Researcher: The target is an HTH cro/C1-type domain-containing protein from Capnocytophaga.

Target sequence: MISRIYLTFAIRNETKKKQSSEIKIKAKRKMRVVKIKNEVLEKLKEDERAIAHLFLKTNVPITTLKRWITANDEKLTMYGVLLAISEITQTEITEIVEIEES

Starting nanobody sequence: DVQLVESGGGLVNPGGSLRLSCAASGRTSSRLFMGWFRQAPGKEREFVVAILDDGYIIDAVSLEGRFTISRDNAKNTVYLQINSLRPEDTAVYYCASLYIDSSPGSKGRENYVYWGQGTLVTVSS

Computed backbone of the complex, before any changes:
Amino acid sequence: MISRIYLTFAIRNETKKKQSSEIKIKAKRKMRVVKIKNEVLEKLKEDERAIAHLFLKTNVPITTLKRWITANDEKLTMYGVLLAISEITQTEITEIVEIEES
Amino acid sequence: DVQLVESGGGLVNPGGSLRLSCAASGRTSSRLFMGWFRQAPGKEREFVVAILDDGYIIDAVSLEGRFTISRDNAKNTVYLQINSLRPEDTAVYYCASLYIDSSPGSKGRENYVYWGQGTLVTVSS
């Protein structure tokens, strides 16, 4: 179970402690990483209104936002940032992101 | 080269209303938004509401529509109308604006955020 996938499972810590130790031994590991789809990143790069919207909703400095977008930084997938992107693009979060294996 | 001057803060009773003003001077071209943030004692600064150059308004959902922005382009000024004031609205209210520099000498589009000095709103408890 990958940490980002577990954002909604915080209350299940006790069960995960047991399973986590067994998983560590076996899988060091195939990691699944949530990333923003490239077509969404390109739209964000080219639209200053979208960047302004992100700044207003996330309070992340604009230079930082531009750096994250250029690199497809994993911080773009923090829930507050994803909600802002979803609002800007009028698109469900599941259509904004994709899963990559690292 | 951009100055933002807020005014209109003060002491108000719960349930009251207040109107803040923010006048911008200096460069007026390439301004993407003007808007409002606030910072209560001991808290991080938070977004309230902004109006974009095309008139689109973005607001913070948590504020339940009690905060309304309007714009007077002739005066280069935005206003924040605050209704149904509550003690938790006590904060320093900051005006902010964003400008884009795409001049031929720049390495690309650069963004500049300017902040006013703030105006204090106190809602008595």

Modeller: Every structure and outcome here reflects a computed view of the interface, with nothing measured in a lab.

Researcher: The first mutant is L32F/L98Y, numbered sequentially along the nanobody. L32 in CDR1 rests against target E48, R49 and A52, and L98 in CDR3 against target A52 and I62. What happens?

Modeller: Predicted binding is greatly reduced. The binder cannot be placed reliably, so there are no new contacts to read. Two rings may crowd the space around target A52, though either change could be responsible.

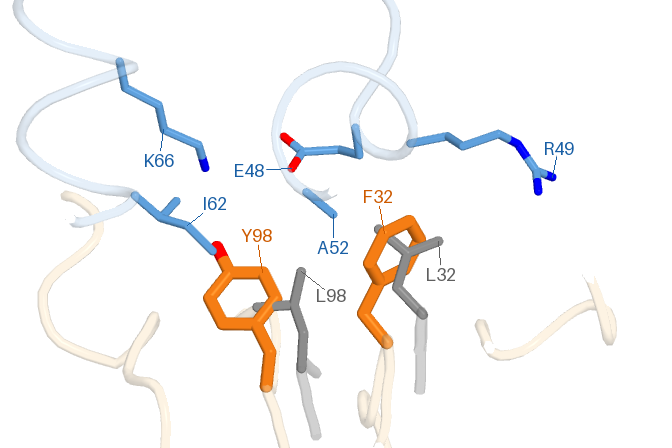
L32F/L98Y near target E48, R49, A52 and I62, with old side chains gray, new ones orange and target residues blue. These views use one predicted model apiece and draw its polar contacts as dashes; some don't hold up in repeat predictions, and the text doesn't count them.

Researcher: What about D54N/N111Y? D54 in CDR2 forms a salt bridge with target R49. N111 in CDR3 hydrogen-bonds to target E48 and K66 and touches I62.

Modeller: The pair is computed to be favorable and becomes the best design so far. N54 stays against target R49 without the salt bridge, while Y111 lies against target I51, I62 and K66. Covering those isoleucines with a ring may outweigh the lost polar bonds, but neither change is tested alone.

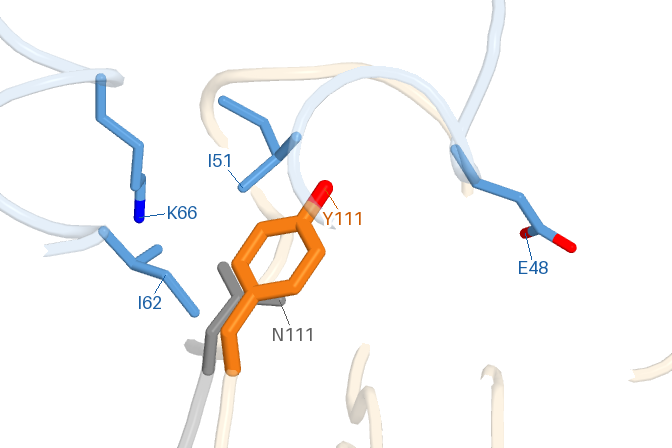
N111Y beside target E48, I51, I62 and K66.

Researcher: On that background comes L32H/S106Q. L32 now touches only target E48, and S106 in CDR3 has no lasting contact.

Modeller: This is predicted to be very harmful. H32 leans on target R49, and Q106 stays unengaged. Binder Y111 gains a hydrogen bond to the target E48 backbone, but binder L52 and I100 lose target R49 and E48, respectively. The polar ring may unsettle the neighboring packing.

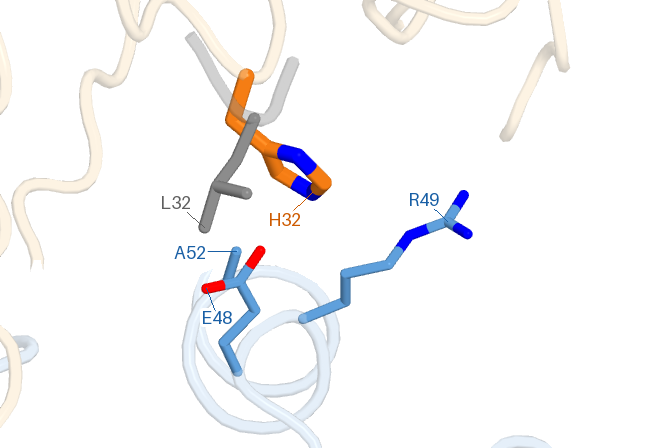
L32H with target E48, R49 and A52.

Researcher: F33Y/Y111F adds one hydroxyl and removes another. F33 in CDR1 covers target A52, F55 and L56, while Y111 meets target I51, I62 and K66.

Modeller: Predicted binding is sharply reduced. Y33 loses target F55, whereas F111 keeps its partners and adds target E48. I suspect the hydroxyl at binder position 33 suits that nonpolar patch poorly, though Y111F could also contribute.

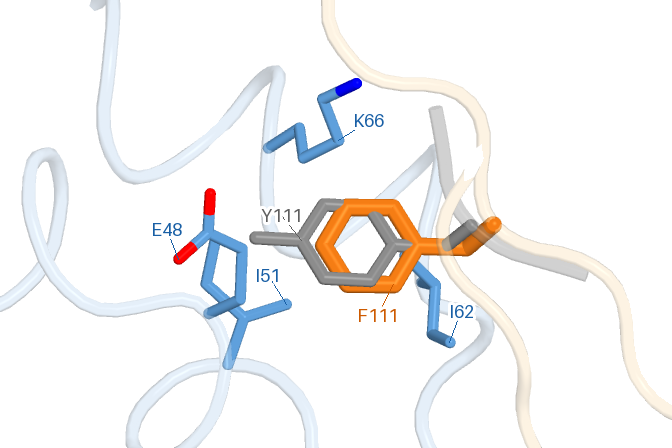
Y111F among target E48, I51, I62 and K66.

Researcher: How does I58L/V113Y fare? I58 in CDR2 contacts target H53 and K57, and V113 in CDR3 sits on target F55.

Modeller: It is computed to be unfavorable. L58 adds target L56, but Y113 leaves target F55 and only grazes I62. Tyrosine may be too large for the place valine fills.

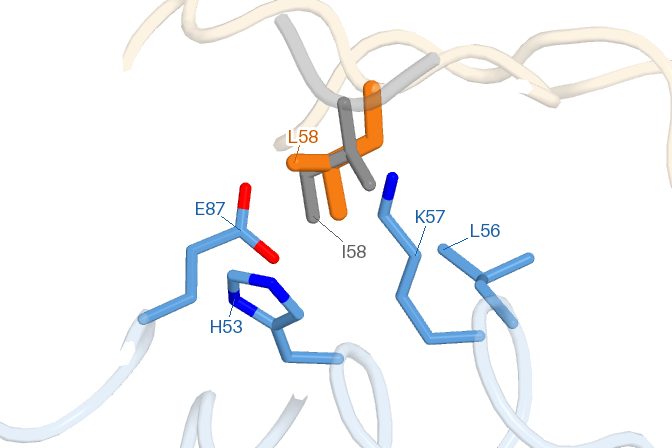
I58L near target H53, L56, K57 and E87.

Researcher: And D53Y/V113S? D53 in CDR2 makes a salt bridge with target R49, and V113 again starts against target F55.

Modeller: That combination is predicted to be severely harmful. No dependable arrangement of the complex emerges. Removing a charge pair and a hydrophobic contact together is a plausible cause.

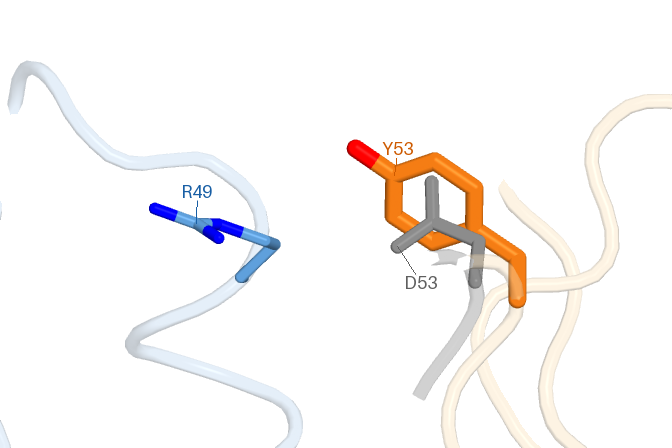
D53Y next to target R49.

Researcher: Consider L52F/I58L, both in CDR2. L52 touches target R49, and I58 touches target H53 and K57.

Modeller: Predicted binding is improved, so both changes join D54N/N111Y in the best design so far. F52 spans target R49, A52 and L56, and L58 adds target L56 to the earlier contacts. Together they probably enclose that leucine more fully. I58L also appeared in the unfavorable I58L/V113Y, so the accompanying change matters.

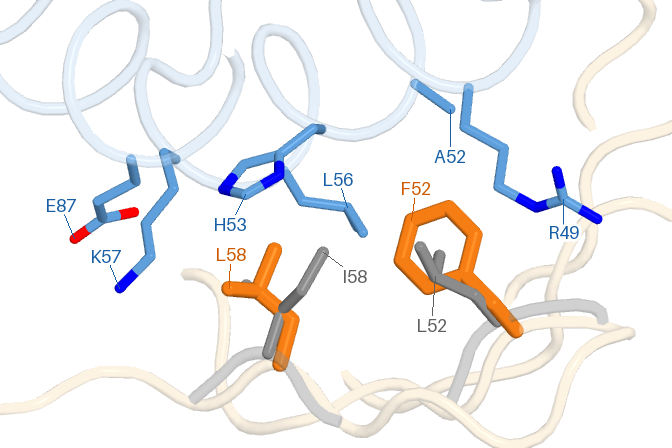
L52F/I58L with target R49, A52, H53, L56 and K57.

Researcher: Next is L32I/G108Y. L32 lies against target E48, while G108 in CDR3 has no stable partner.

Modeller: Predicted binding is essentially unchanged, and neither change is kept. I32 brushes target E48, R49 and A52, Y108 finds no steady contact, and binder D53 is no longer near the like-charged target E48. A similar aliphatic side chain seems acceptable at binder position 32.

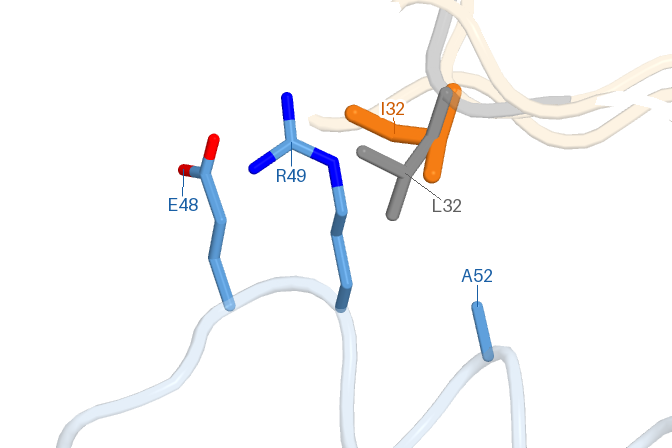
L32I beside target E48, R49 and A52.

Researcher: What of F33Y/L58Y? F33 contacts target A52, F55 and L56, and L58 contacts target H53, L56 and K57.

Modeller: The mutant is computed to be strongly unfavorable. Y58 keeps those partners and hydrogen-bonds to target K57, but binder D59 loses its backbone bond to that lysine. Binder A50 and L98 lose target L56 and I62, respectively. Y33 again gives up target F55, which strengthens my suspicion of that hydroxyl without isolating it.

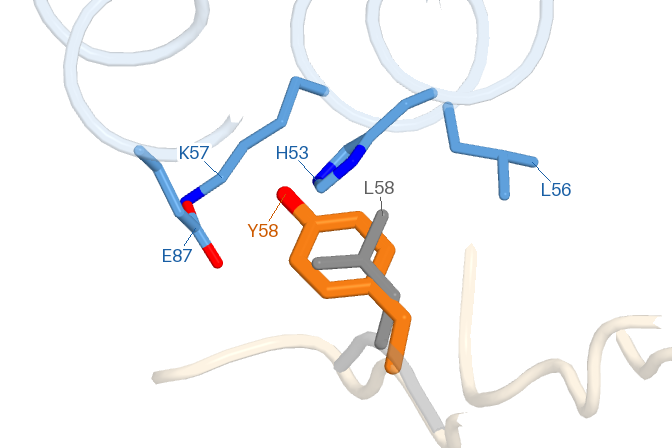
L58Y near target H53, L56, K57 and E87.

Researcher: I100V/G108Y alters CDR3, where I100 rests on target E48 and G108 holds nothing steadily.

Modeller: It is predicted to be harmless, with no gain to carry forward. V100 only skims target E48, and Y108 skims target K66. Both positions seem peripheral enough to tolerate these changes.

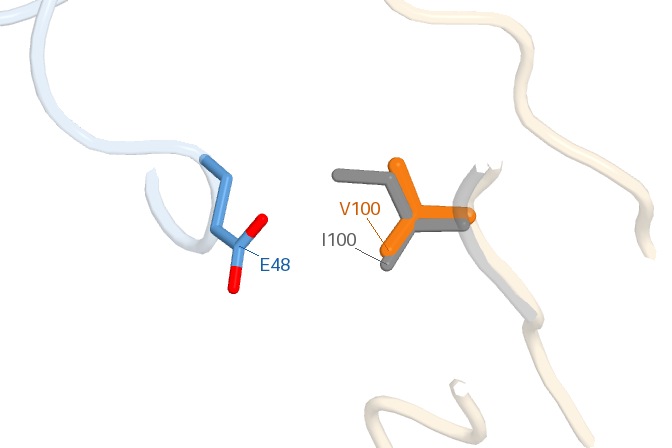
I100V next to target E48.

Researcher: F52R/S102R introduces positive charges. F52 covers target R49, A52 and L56, and S102 in CDR3 lacks a regular contact.

Modeller: Predicted binding is reduced. R102 forms a salt bridge with target E48, but R52 retains only target R49, placing like charges together. Other contacts rearrange, with binder F33 trading target F55 for H53 and binder A50 leaving target L56. Repulsion and lost nonpolar cover probably outweigh the new charge pair.

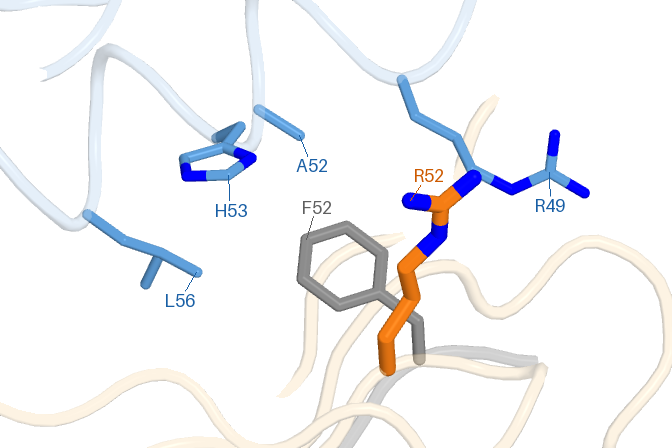
F52R with target R49, A52, H53 and L56.

Researcher: How about F52Y/N54Y? F52 starts on target R49, A52 and L56, and N54 on target R49.

Modeller: This pair is predicted to be harmful. Y52 keeps target L56 and hydrogen-bonds to the target H53 backbone, but loses its other partners, while Y54 stays on target R49. Binder F37 and W115 gain target F55, and binder R109 gains a salt bridge to target E48. Accommodating the hydroxyl may pull the ring at position 52 out of place, though N54Y could share the cost.

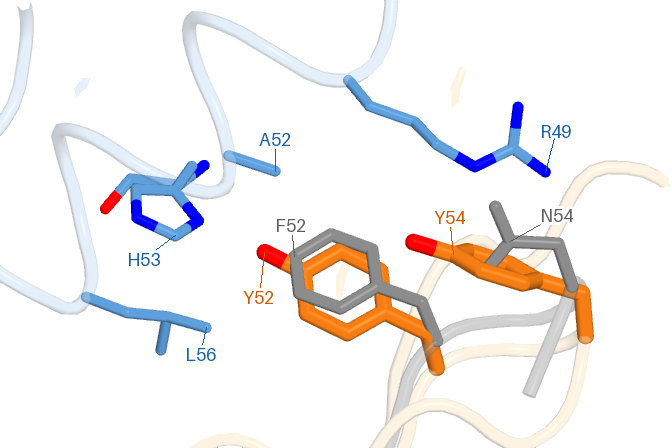
F52Y/N54Y beside target R49, A52, H53 and L56.

Researcher: In F52Q/L58P, both old residues touch target L56. F52 also reaches target R49 and A52, and L58 reaches target H53 and K57.

Modeller: It is computed to be highly unfavorable. The binder shifts, leaving Q52 in faint contact with target R49, H53 and L56, and P58 with target H53, L56 and K57. Glutamine offers less hydrophobic surface, and proline may distort the backbone.

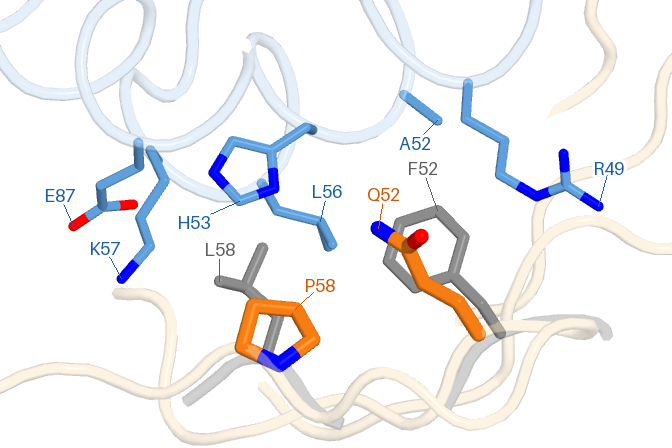
F52Q/L58P with target R49, A52, H53, L56 and K57.

Researcher: And F52Y/Y111L? F52 lies across target R49, A52 and L56. In the best design so far, Y111 touches target I51, I62 and K66 and hydrogen-bonds to the target E48 backbone.

Modeller: Predicted binding is reduced by a wide margin. Y52 holds only target L56. L111 touches target E48, I51 and I62, losing K66 and the hydrogen bond. The gains at binder F37, W115 and R109 recur, but binder N54 and D59 lose target R49 and K57, respectively. Leucine may lack tyrosine's reach, compounding any cost of F52Y.

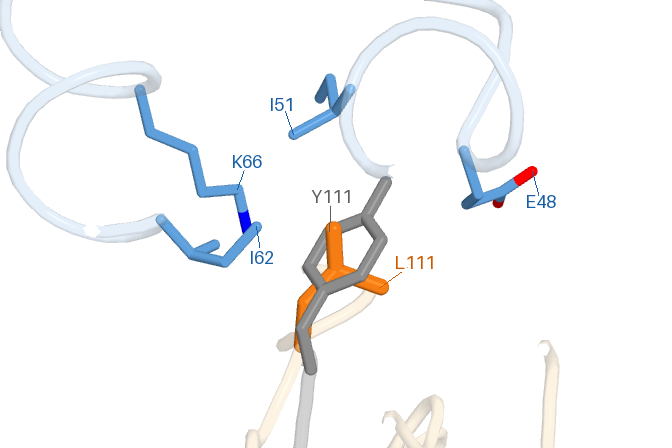
Y111L among target E48, I51, I62 and K66.

Researcher: D59E/E110D exchanges acidic residues. D59 in CDR2 has a backbone hydrogen bond to target K57, and E110 in CDR3 grazes target K66.

Modeller: The exchange is computed to be about neutral and is not adopted. Both contacts persist, as one might expect when one uses the backbone and the other is marginal.

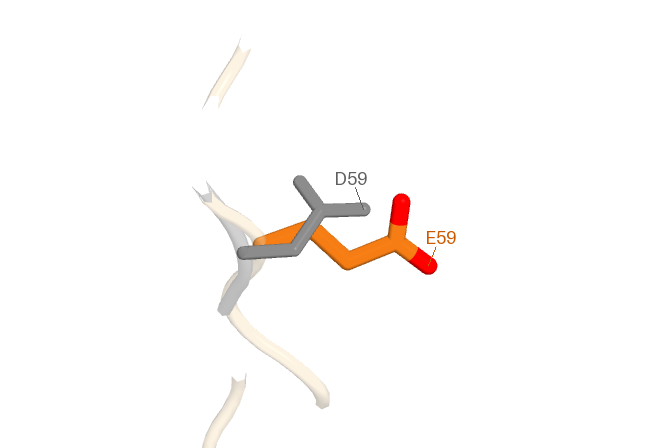
D59E, with no target residue near enough to be drawn.

Researcher: What does L32I/E110S do? L32 contacts target E48, and E110 just reaches target K66.

Modeller: Predicted binding is about unchanged, so the best design so far stands. I32 again lightly touches target E48, R49 and A52, and S110 has no lasting contact. The charge at binder position 110 appears dispensable.

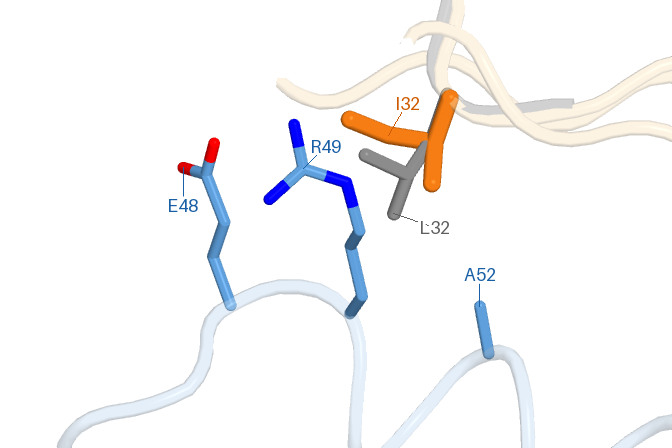
L32I near target E48, R49 and A52, with the old binder overlaid on the new pose.

Researcher: Take L32D/F52G, replacing the leucine on target E48 and the ring on target R49, A52 and L56.

Modeller: These changes are predicted to be very harmful. Neither new residue holds the target. Binder R31 gains a salt bridge to target E48, but binder F33 trades target F55 for R49, and binder A50 loses target L56. Glycine probably leaves a gap, and target E48 may repel the aspartate.

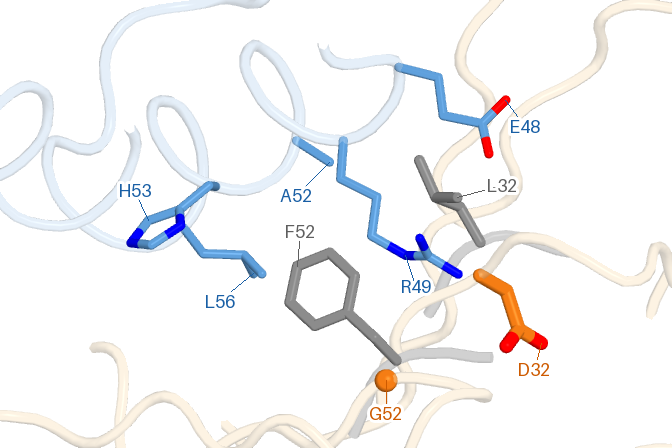
L32D/F52G with target E48, R49, A52, H53 and L56.

Researcher: What about L98G/R109P in CDR3? L98 touches target A52 and I62. R109 hydrogen-bonds to the backbone of target K45 and E46, lies against target E48, and has a backbone bond to target K66.

Modeller: The pair is computed to be strongly unfavorable. With no trustworthy placement of the binder, contacts cannot explain it. Glycine may leave a cavity, while proline lacks both arginine's polar side chain and a backbone NH.

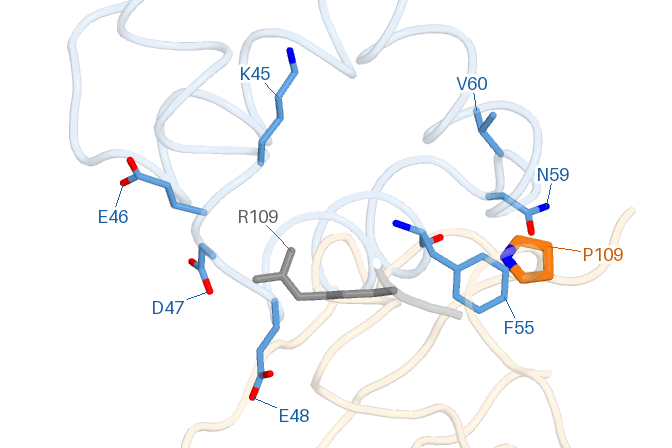
R109P near target K45, E46, D47 and E48, with the mutant overlaid on the earlier design's pose.

Researcher: F52G/S102F removes the ring from target R49, A52 and L56, and adds one at S102, which has no steady partner.

Modeller: Predicted binding is reduced. G52 makes no lasting contact, and F102 only brushes target E48. Binder L98 gains target F55 and L56, and binder F47 gains target K57, while binder L32 and F33 lose target E48 and F55, respectively. This repacking apparently cannot replace the ring at position 52.

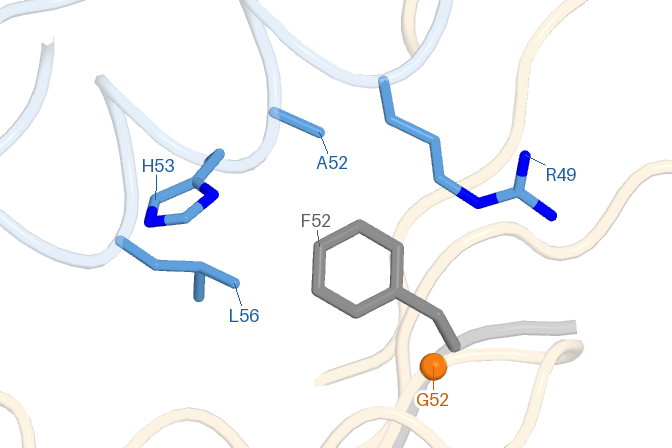
F52G beside target R49, A52, H53 and L56.

Researcher: Which design is best overall?

Modeller: The one carrying L52F/D54N/I58L/N111Y. Its predicted binding is greatly improved over the start, and its interface is modelled with moderate confidence.

Final sequence: DVQLVESGGGLVNPGGSLRLSCAASGRTSSRLFMGWFRQAPGKEREFVVAIFDNGYILDAVSLEGRFTISRDNAKNTVYLQINSLRPEDTAVYYCASLYIDSSPGSKGREYYVYWGQGTLVTVSS

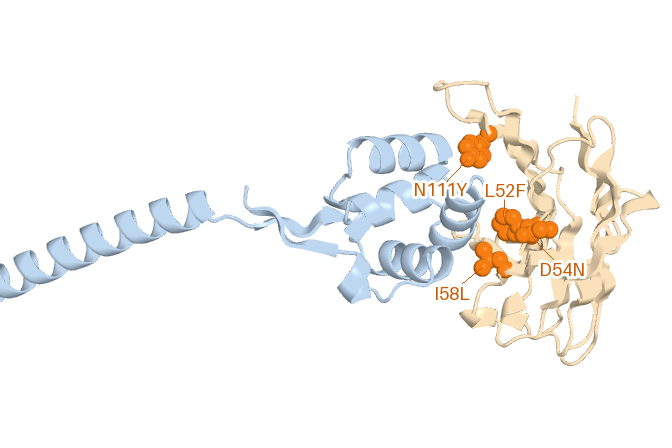
The whole final complex, with the target pale blue, the binder pale orange and side chains that differ from the start as orange spheres.

Researcher: What does this target want from a binder?

Modeller: The predictions favor hydrophobic cover over the target helix bearing A52, F55 and L56. That means phenylalanine at binder positions 33 and 52 and leucine at 58, supported by framework F37 and F47 and by A50, L98 and a compact V113. They also favor tyrosine at binder position 111, across target I51, I62 and K66. Around this core, binder D53 pairs with target R49, while binder D59 and R109 supply hydrogen bonds involving the backbone.

Because the changes come in pairs, each preference is an inference. Binder positions 59, 100, 108 and 110 tolerate the changes tried, and position 32 accepts leucine or isoleucine. The predictions argue against aromatic or polar residues at binder position 32, a hydroxyl on the rings at 33 or 52, and a tiny, polar or positive residue at 52. They also disfavor proline at 58 or 109, and giving up core packing for an extra salt bridge or hydrogen bond.